# A nanobody against UPF0102 protein DDZ73_16365, mutation by mutation

The starting design is a 118-residue nanobody modelled against the UPF0102 protein DDZ73_16365 from Pseudomonadota, where it lies across a surface of strands and neighbouring helix.

Target: MKRRPPGSHHWSEDIAAEFLQRQGLVLLLRNYRSRTGEIDLIMIDGQTLVFIEVKQRRDSQFGRPEEAVSRAKQAKLRRTAASYLQRHDRLQSRPCRFDVVAITGSPHAPDCRWIQNAFH

Starting binder: EVQLVESGGGLVQPGGSLTLSCAASGSISDIYFAAWYRQAPGKKRELVAGIDSARNTVYMDSVKGRFTISRDNAKNSVYLQMNSLRAEDTAVYYCAAIPFDSGRPDYWGQGTLVTVSS

Here is the predicted structure of the unmutated complex.
């Protein structure tokens, strides 16, 4: 069982949320948790409910999509998103997607790459 | 269709408190996410706090611990309790609502001015 300090979260999640809000997305939740997993950000983009994984990279040497989420993590994210939708049954008519925001650099000079529809 | 009416804005001293209210008319039971946004002169509109139909909340970092959003579905109202107010909280505050039905637009109020000044 993992232990985490109370209230800790990565600065990259804050940067990603700010970046996406500047793109017009509405932040609904940070760090949604269920027994099946965790989603870093849940947002709305127009009519679409967006589940977002934030990934931090130390450099961009490879610079590509490349920020792919493993198949095991994708499965966890899908199950956790389904749990969210189950609790908000009336949202199931909304289109949904999974995005990735890859953060490189430092808190003072971050570089954000937004990958829409990163997986299904 | 839902109309949102904000109230409770005004002039307050630093360190003071205000409660903003957002009353909805129409079918508020169809609202999934309600929020307060603010816009200061020369700045972009920003999310201050939000609350969903299950009462999960989000806050911008600078207001955590000072502001509390709440929702009373029976009265079709959303509240923002603002404590320990600072000059940088001065803005027009807007109530917004996102319906469950994706075919309906988001709803916005006309705004209420909060001025924090000595």
């Amino acid at each position: 069982m993992k232990r985490r300090p109370p209230g800790s979260h990565h600065w990259s999640e804050d940067i990603a949320a700010e970046f996406l809000q500047r793109q017009g997305l509405v932040l609904l939740l940070r760090n949604y948790r269920s027994r099946t997993g965790e989603i870093d950000l849940i947002m709305i983009d127009g009519q679409t409910l967006v589940f977002i994984e934030v990934k931090q990279r130390r450099d961009s040497q490879f610079g590509r999509p490349e920020e792919a989420v493993s198949r095991a993590k994708q499965a966890k994210l899908r199950r956790t998103a389904a749990s969210y939708l189950q609790r908000h049954d009336r949202l199931q008519s909304r289109p949904c997607r999974f995005d990735v925001v890859a953060i490189t650099g430092s808190p003072h000079a971050p570089d954000c790459r937004w990958i829409q529809n990163a997986f299904h | 269709e839902v109309q949102l009416v904000e109230s409770g804005g005004g002039l307050v001293q630093p360190g003071g408190s205000l409660t903003l209210s957002c009353a909805a008319s129409g079918s508020i039971s169809d609202i999934y996410f309600a929020a307060w946004y603010r816009q200061a002169p020369g700045k972009k509109r920003e999310l201050v706090a939000g609350i969903d139909s299950a009462r999960n909340t989000v806050y911008m970092d600078s207001v955590k611990g000072r502001f509390t959003i709440s929702r009373d579905n029976a009265k079709n109202s959303v509240y923002l309790q603002m404590n320990s107010l600072r000059a940088e909280d001065t803005a027009v505050y807007y109530c917004a609502a996102i319906p469950f039905d994706s075919g309906r637009p988001d709803y916005w109020g006309q705004g209420t001015l909060v001025t924090v000044s000595s």

All structures and binding changes here come from computational prediction, with nothing measured at the bench. Numbering is sequential along each chain and follows no antibody scheme.

In CDR1, binder Y32 rests on target L28, H88 and L91 and hydrogen-bonds to target Y84. Binder F33 also meets target L28, and binder D30 pairs with target R90. CDR2 covers target L28, L29 and H88, while CDR3 reaches target V26, Q47, R90, L91 and R94. From the framework, binder L47 touches target L27, and binder D61 forms a salt bridge with target R30 near the like-charged target D14.

Each step mutates the parent sequence, meaning the best design so far.

## Step 1: G103L

Binder G103, in CDR3, only grazes target Q47. The predicted binding call for G103L is a gain.

The leucine packs against target I44, L91 and R94, probably filling a partly hydrophobic space that glycine leaves empty. Other contacts shift: binder D52 and S53 gain hydrogen bonds to target Y84 and H88, respectively, while the backbone bonds of binder S29 and P99 drop out. G103L joins the parent sequence.

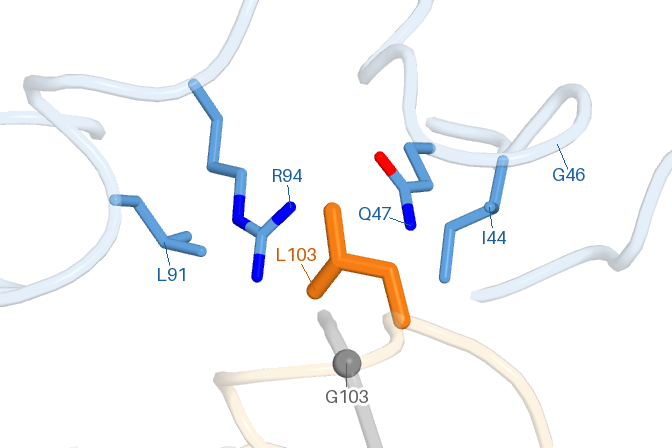
G103L near target I44, L91 and R94, with the old binder laid onto the new pose, the old residue gray, the new one orange and the target's residues blue. These views use one predicted model apiece and draw its polar contacts as dashes; only those that persist from model to model count as bonds in the text.

## Step 2: I98L

Binder I98, in CDR3, now sits against target I44. Our model suggests that I98L greatly hinders recognition of the target.

No reliable placement emerges for the variant. The two side chains match in size and hydrophobicity, so isoleucine's branching probably matters for the fit or the loop's shape.

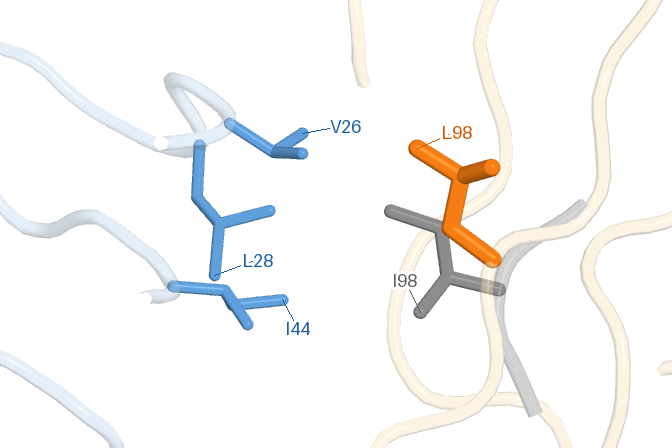
I98L laid onto the parent's pose beside target V26, L28 and I44.

## Step 3: Y59A

Binder Y59, in CDR2, makes a backbone hydrogen bond with target R30. Binding is evaluated for Y59A, which is predicted to hurt it badly.

The modelled complex becomes uncertain. Alanine has the same backbone groups, so the contacts do not explain the loss, though the ring may support the nanobody's own structure.

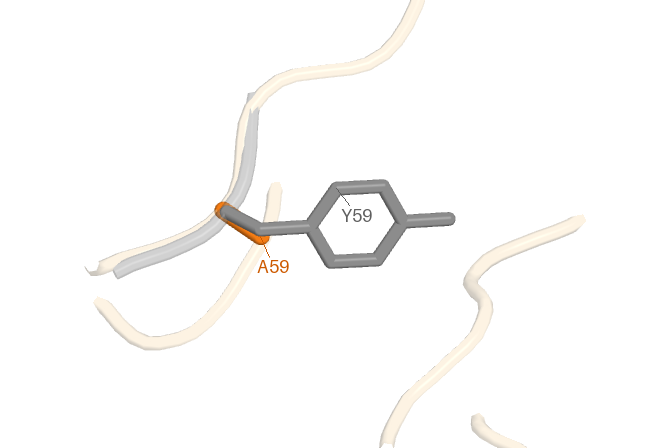
Y59A laid onto the parent's pose, with no target residue close enough to draw.

## Step 4: D52E

Binder D52, in CDR2, hydrogen-bonds to target Y84 and H88 and leans on that histidine. The D52E variant is expected to bind far less strongly.

Its position on the target is unresolved. The charge is unchanged, which suggests that one extra methylene pushes the carboxylate past its partners.

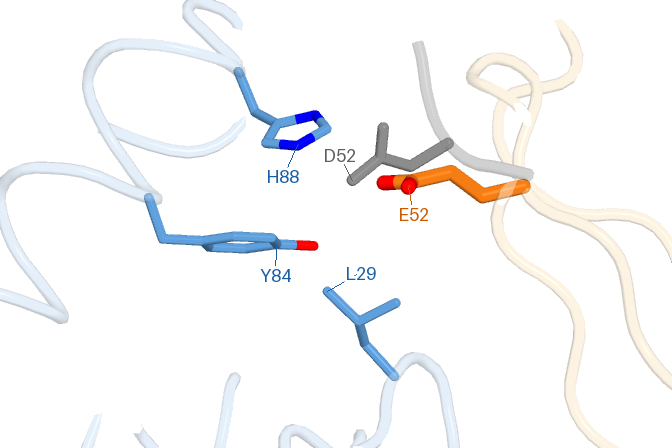
D52E with target L29, Y84 and H88.

## Step 5: F100L

Binder F100, in CDR3, lies against target R90 and L91 and has a backbone hydrogen bond with target R94. Should the binder carry F100L, its predicted affinity will fall sharply.

There is no dependable structure to inspect. Leucine remains hydrophobic but likely cannot replace the broad, flat face of the ring.

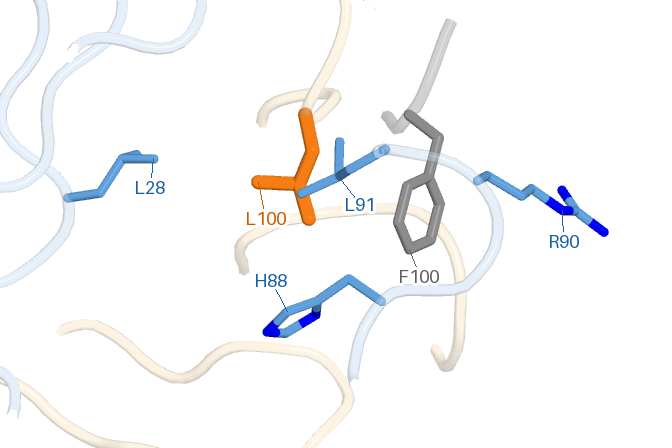
F100L laid onto the parent's pose near target L28, H88, R90 and L91.

## Step 6: V58N

Binder V58, in CDR2, touches target L28, L29 and R30. The computed binding call for V58N is a large gain.

Asparagine still packs against target L28 and L29 and adds hydrogen bonds to target R30 and the backbone of target L28. This strand apparently offers polar partners that an amide can satisfy and valine cannot. V58N joins G103L in the parent sequence.

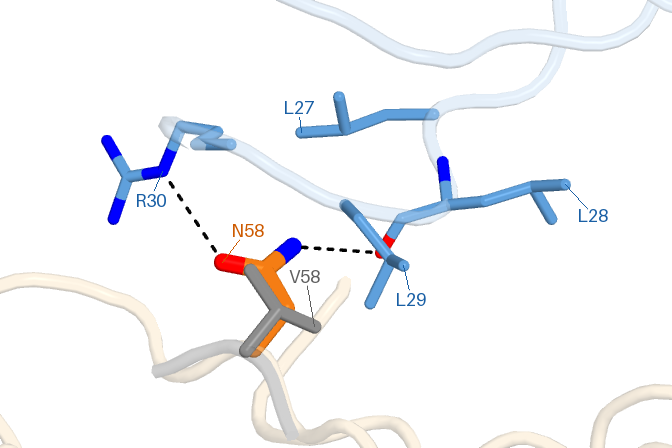
V58N alongside target L27, L28, L29 and R30.

## Step 7: F33I

Binder F33, in CDR1, rests on target L28. Our model suggests that F33I severely hinders recognition.

Isoleucine still reaches target L28, but binder D52 loses its hydrogen bond to target Y84, and binder D61 its salt bridge with target R30. The ring may help hold the surrounding interface in register.

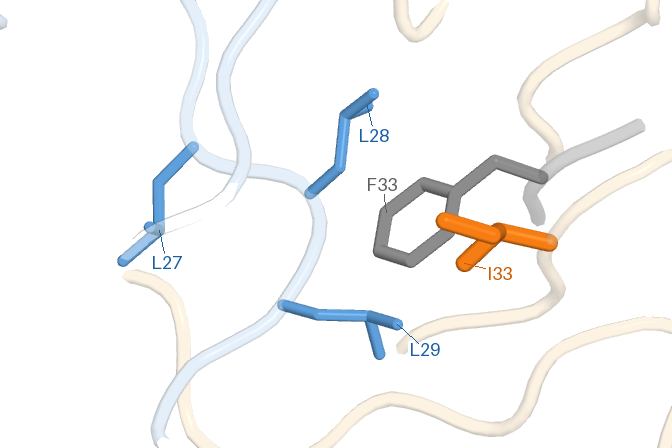
F33I with target L27, L28 and L29.

## Step 8: I98R

Binder I98 provides a hydrophobic contact with target I44. Evaluated computationally, I98R hurts binding greatly.

The model cannot place this variant with confidence. A long, charged side chain probably suits this nonpolar patch poorly, and the leucine result suggests that shape matters as well.

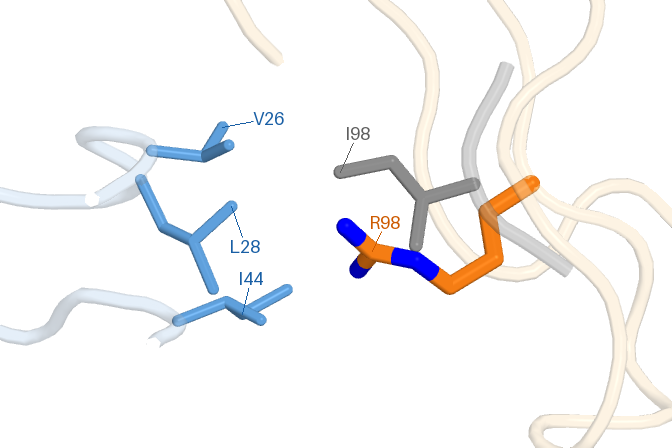
I98R laid onto the parent's pose near target V26, L28 and I44.

## Step 9: S53P

Binder S53, in CDR2, hydrogen-bonds to target H88. The S53P variant is predicted to bind much less strongly.

No trustworthy complex results. Proline removes both the hydroxyl and the backbone NH and restricts the loop, any of which could disturb the approach to the histidine.

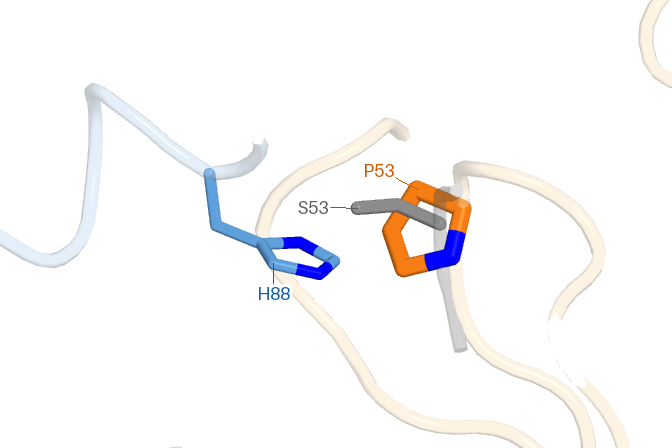
S53P laid onto the parent's pose beside target H88.

## Step 10: D52M

Binder D52 links target Y84 and H88 through hydrogen bonds. Should the binder carry D52M, its computed affinity will drop steeply.

The pose is too uncertain to assign contacts. Together with D52E, this suggests that the site needs both short reach and good hydrogen-bond acceptors.

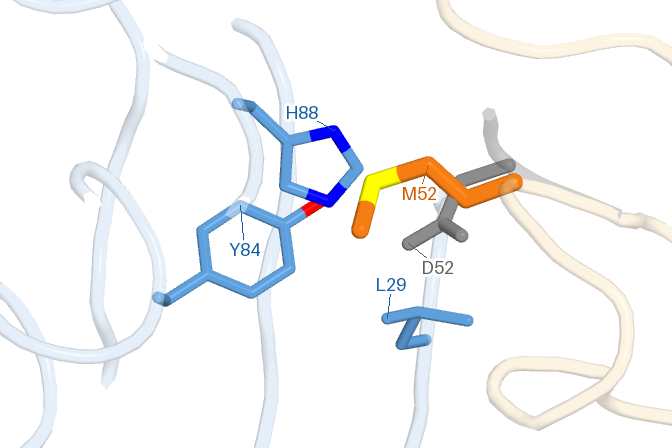
D52M laid onto the parent's pose near target L29, Y84 and H88.

## Step 11: S53Q

Binder S53 offers target H88 a hydrogen bond at close range. The modelled binding call for S53Q is a loss.

Glutamine merely brushes target R87 and H88, and target R30 loses its polar links to binder N58, Y59 and D61. The longer side chain may displace CDR2, which appears to fit best with a small polar residue here.

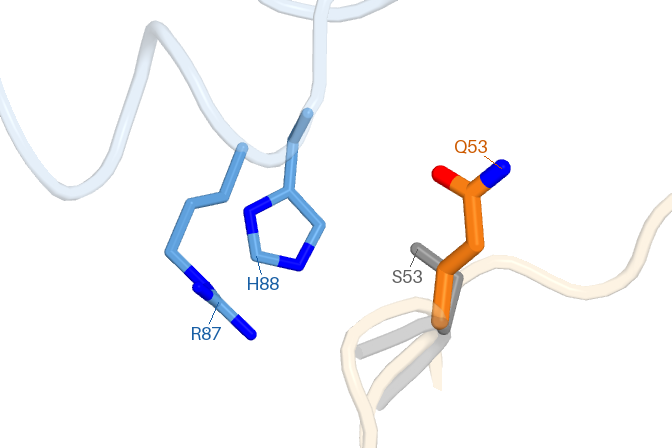
S53Q with target R87 and H88.

## Step 12: N56F

Binder N56, in CDR2, lies against target L29 and target Y32. Our model suggests that N56F strongly hinders recognition.

The variant finds no convincing position. Although its neighbours could welcome a hydrophobic group, a phenyl ring may be too bulky for the space.

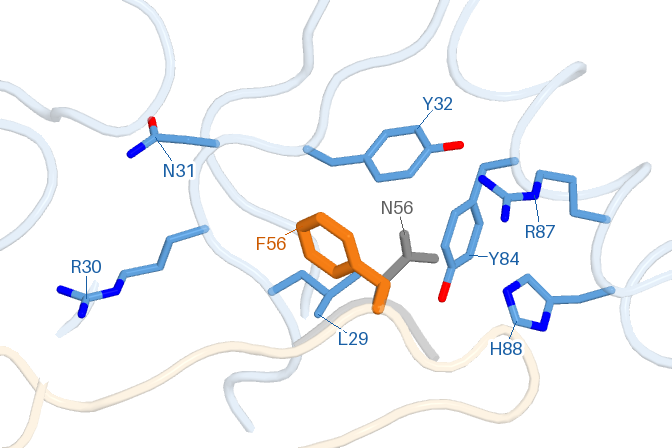
N56F laid onto the parent's pose among target L29, Y32, Y84, R87 and H88.

## Step 13: Y32L

Binder Y32, in CDR1, nestles among target L28, Y84, H88 and L91 and hydrogen-bonds to that tyrosine. Binding is evaluated for Y32L, which is predicted to hurt it.

Leucine keeps only the contact with target L91, and the salt bridge from binder D61 to target R30 disappears. A shorter side chain with no polar group probably cannot span this pocket.

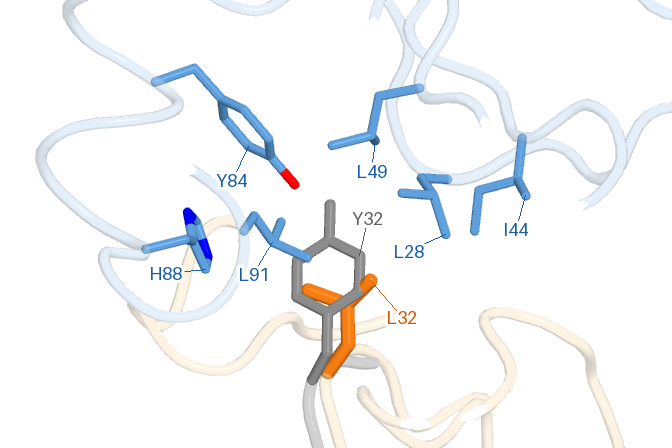
Binder Y32L with target L28, I44, L49, Y84, H88 and L91.

## Step 14: Y32W

Binder Y32 combines ring packing in that pocket with its bond to target Y84. The Y32W variant is expected to bind less strongly.

Tryptophan keeps these contacts and also reaches target I44 and L49. CDR3 contacts rearrange, however: binder I98 leaves target I44, and the backbone bond to target R94 passes from binder D101 to P99. The larger ring may gain its contacts at its neighbours' expense.

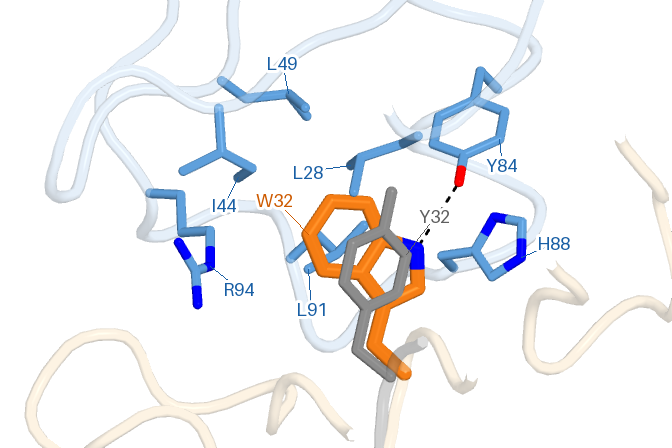
Binder Y32W with target L28, I44, L49, Y84, H88, L91 and R94.

## Step 15: R104F

Binder R104, in CDR3, has only a glancing contact with target Q47. Should the binder carry R104F, its modelled affinity will fall a long way.

Phenylalanine makes no consistent target contact, and binder N58 stops packing against target L28. These small changes do not account for so large a loss.

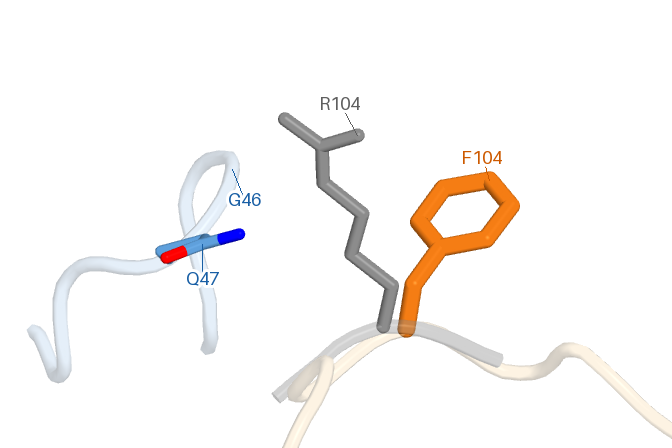
R104F with target G46 and Q47.

## Step 16: D30F

Binder D30, in CDR1, forms a salt bridge with target R90. The predicted binding call for D30F is a large loss.

The model yields no credible arrangement of the pair. Removing the arginine's negatively charged partner is a likely cause.

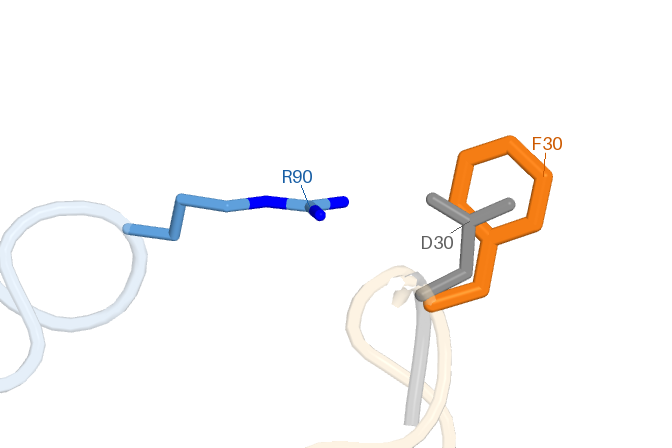
D30F laid onto the parent's pose beside target R90.

## Step 17: F33G

The ring of binder F33 contacts target L28. Our model suggests that F33G greatly hinders recognition.

Glycine has no stable contact with the target. Binder L103 now touches target L28, but binder D52 and Y59 lose their hydrogen bonds to target Y84 and R30, respectively. As with F33I, removing the ring seems to unsettle CDR2.

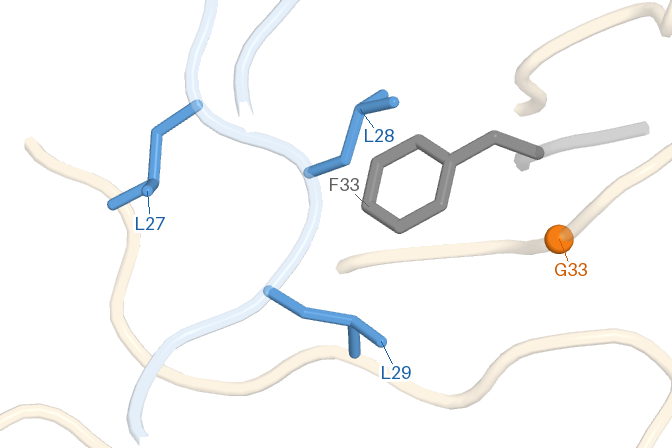
F33G with target L27, L28 and L29.

## Step 18: N58D

Binder N58 sits on target L28 and L29, hydrogen-bonding to target R30 and the backbone of target L28. The N58D variant is predicted to bind far less strongly.

Aspartate forms a salt bridge with target R30 but gives up both leucines, while binder D61 loses its own bridge to that arginine. Like valine, aspartate lacks a side-chain hydrogen-bond donor, which is probably what the target's backbone needs.

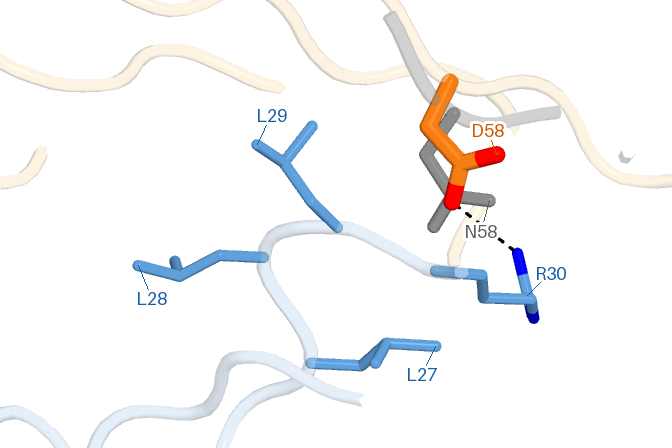
N58D alongside target L27, L28, L29 and R30.

## Step 19: N56D

Binder N56 touches target L29 and target Y32. Binding is evaluated for N56D, which is predicted to help it.

Aspartate keeps both contacts and adds a salt bridge with target R87, which also gains a backbone hydrogen bond with binder A54. Unlike phenylalanine, it likely preserves the compact fit while supplying a complementary charge. N56D joins the parent sequence.

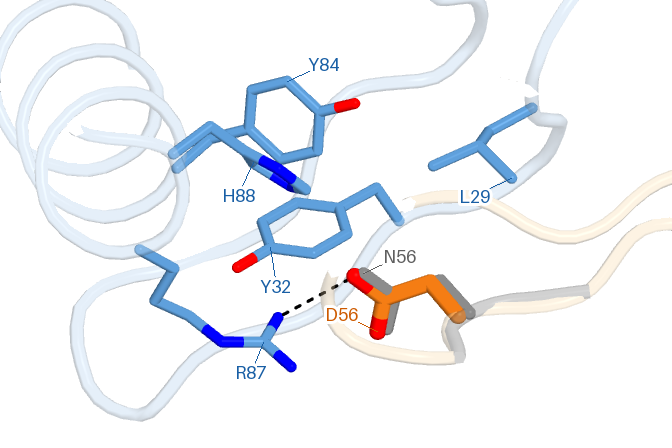
N56D among target L29, Y32, Y84, R87 and H88.

## G103L, V58N and N56D together

The highest-ranked design carries these three mutations. Its predicted binding is far better than that of the starting design, and its interface is modelled with confidence.

Final binder: EVQLVESGGGLVQPGGSLTLSCAASGSISDIYFAAWYRQAPGKKRELVAGIDSARDTNYMDSVKGRFTISRDNAKNSVYLQMNSLRAEDTAVYYCAAIPFDSLRPDYWGQGTLVTVSS

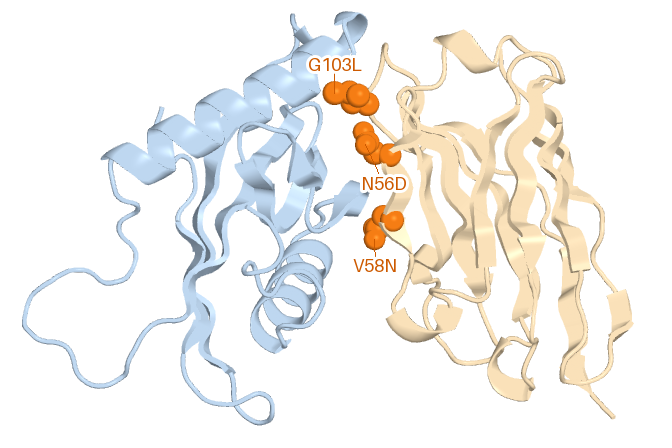
The whole final complex, with the target pale blue, the binder pale orange and the side chains of binder D56, N58 and L103 as orange spheres.

## What this target wants from a binder

The predictions favor closely fitted hydrophobic side chains over target L28, I44 and L91: tyrosine at binder position 32, phenylalanines at 33 and 100, isoleucine at 98 and leucine at 103.

Around that core, they favor short polar residues. Binder D30 and D56 pair with target R90 and R87, binder D52 bonds to target Y84 and H88, and binder S53 shares that histidine. At binder position 58, a neutral amide suits the target's strand. Binder Y59 and R104 are also worth keeping, although their contacts do not show why.

The predictions argue against removing the aromatic rings, enlarging binder positions 32, 52, 53 or 56, putting proline at 53, or placing an acid at 58 or arginine at 98. Even conservative swaps such as I98L and D52E carry a large predicted cost, so length and shape appear to count as much as chemical class.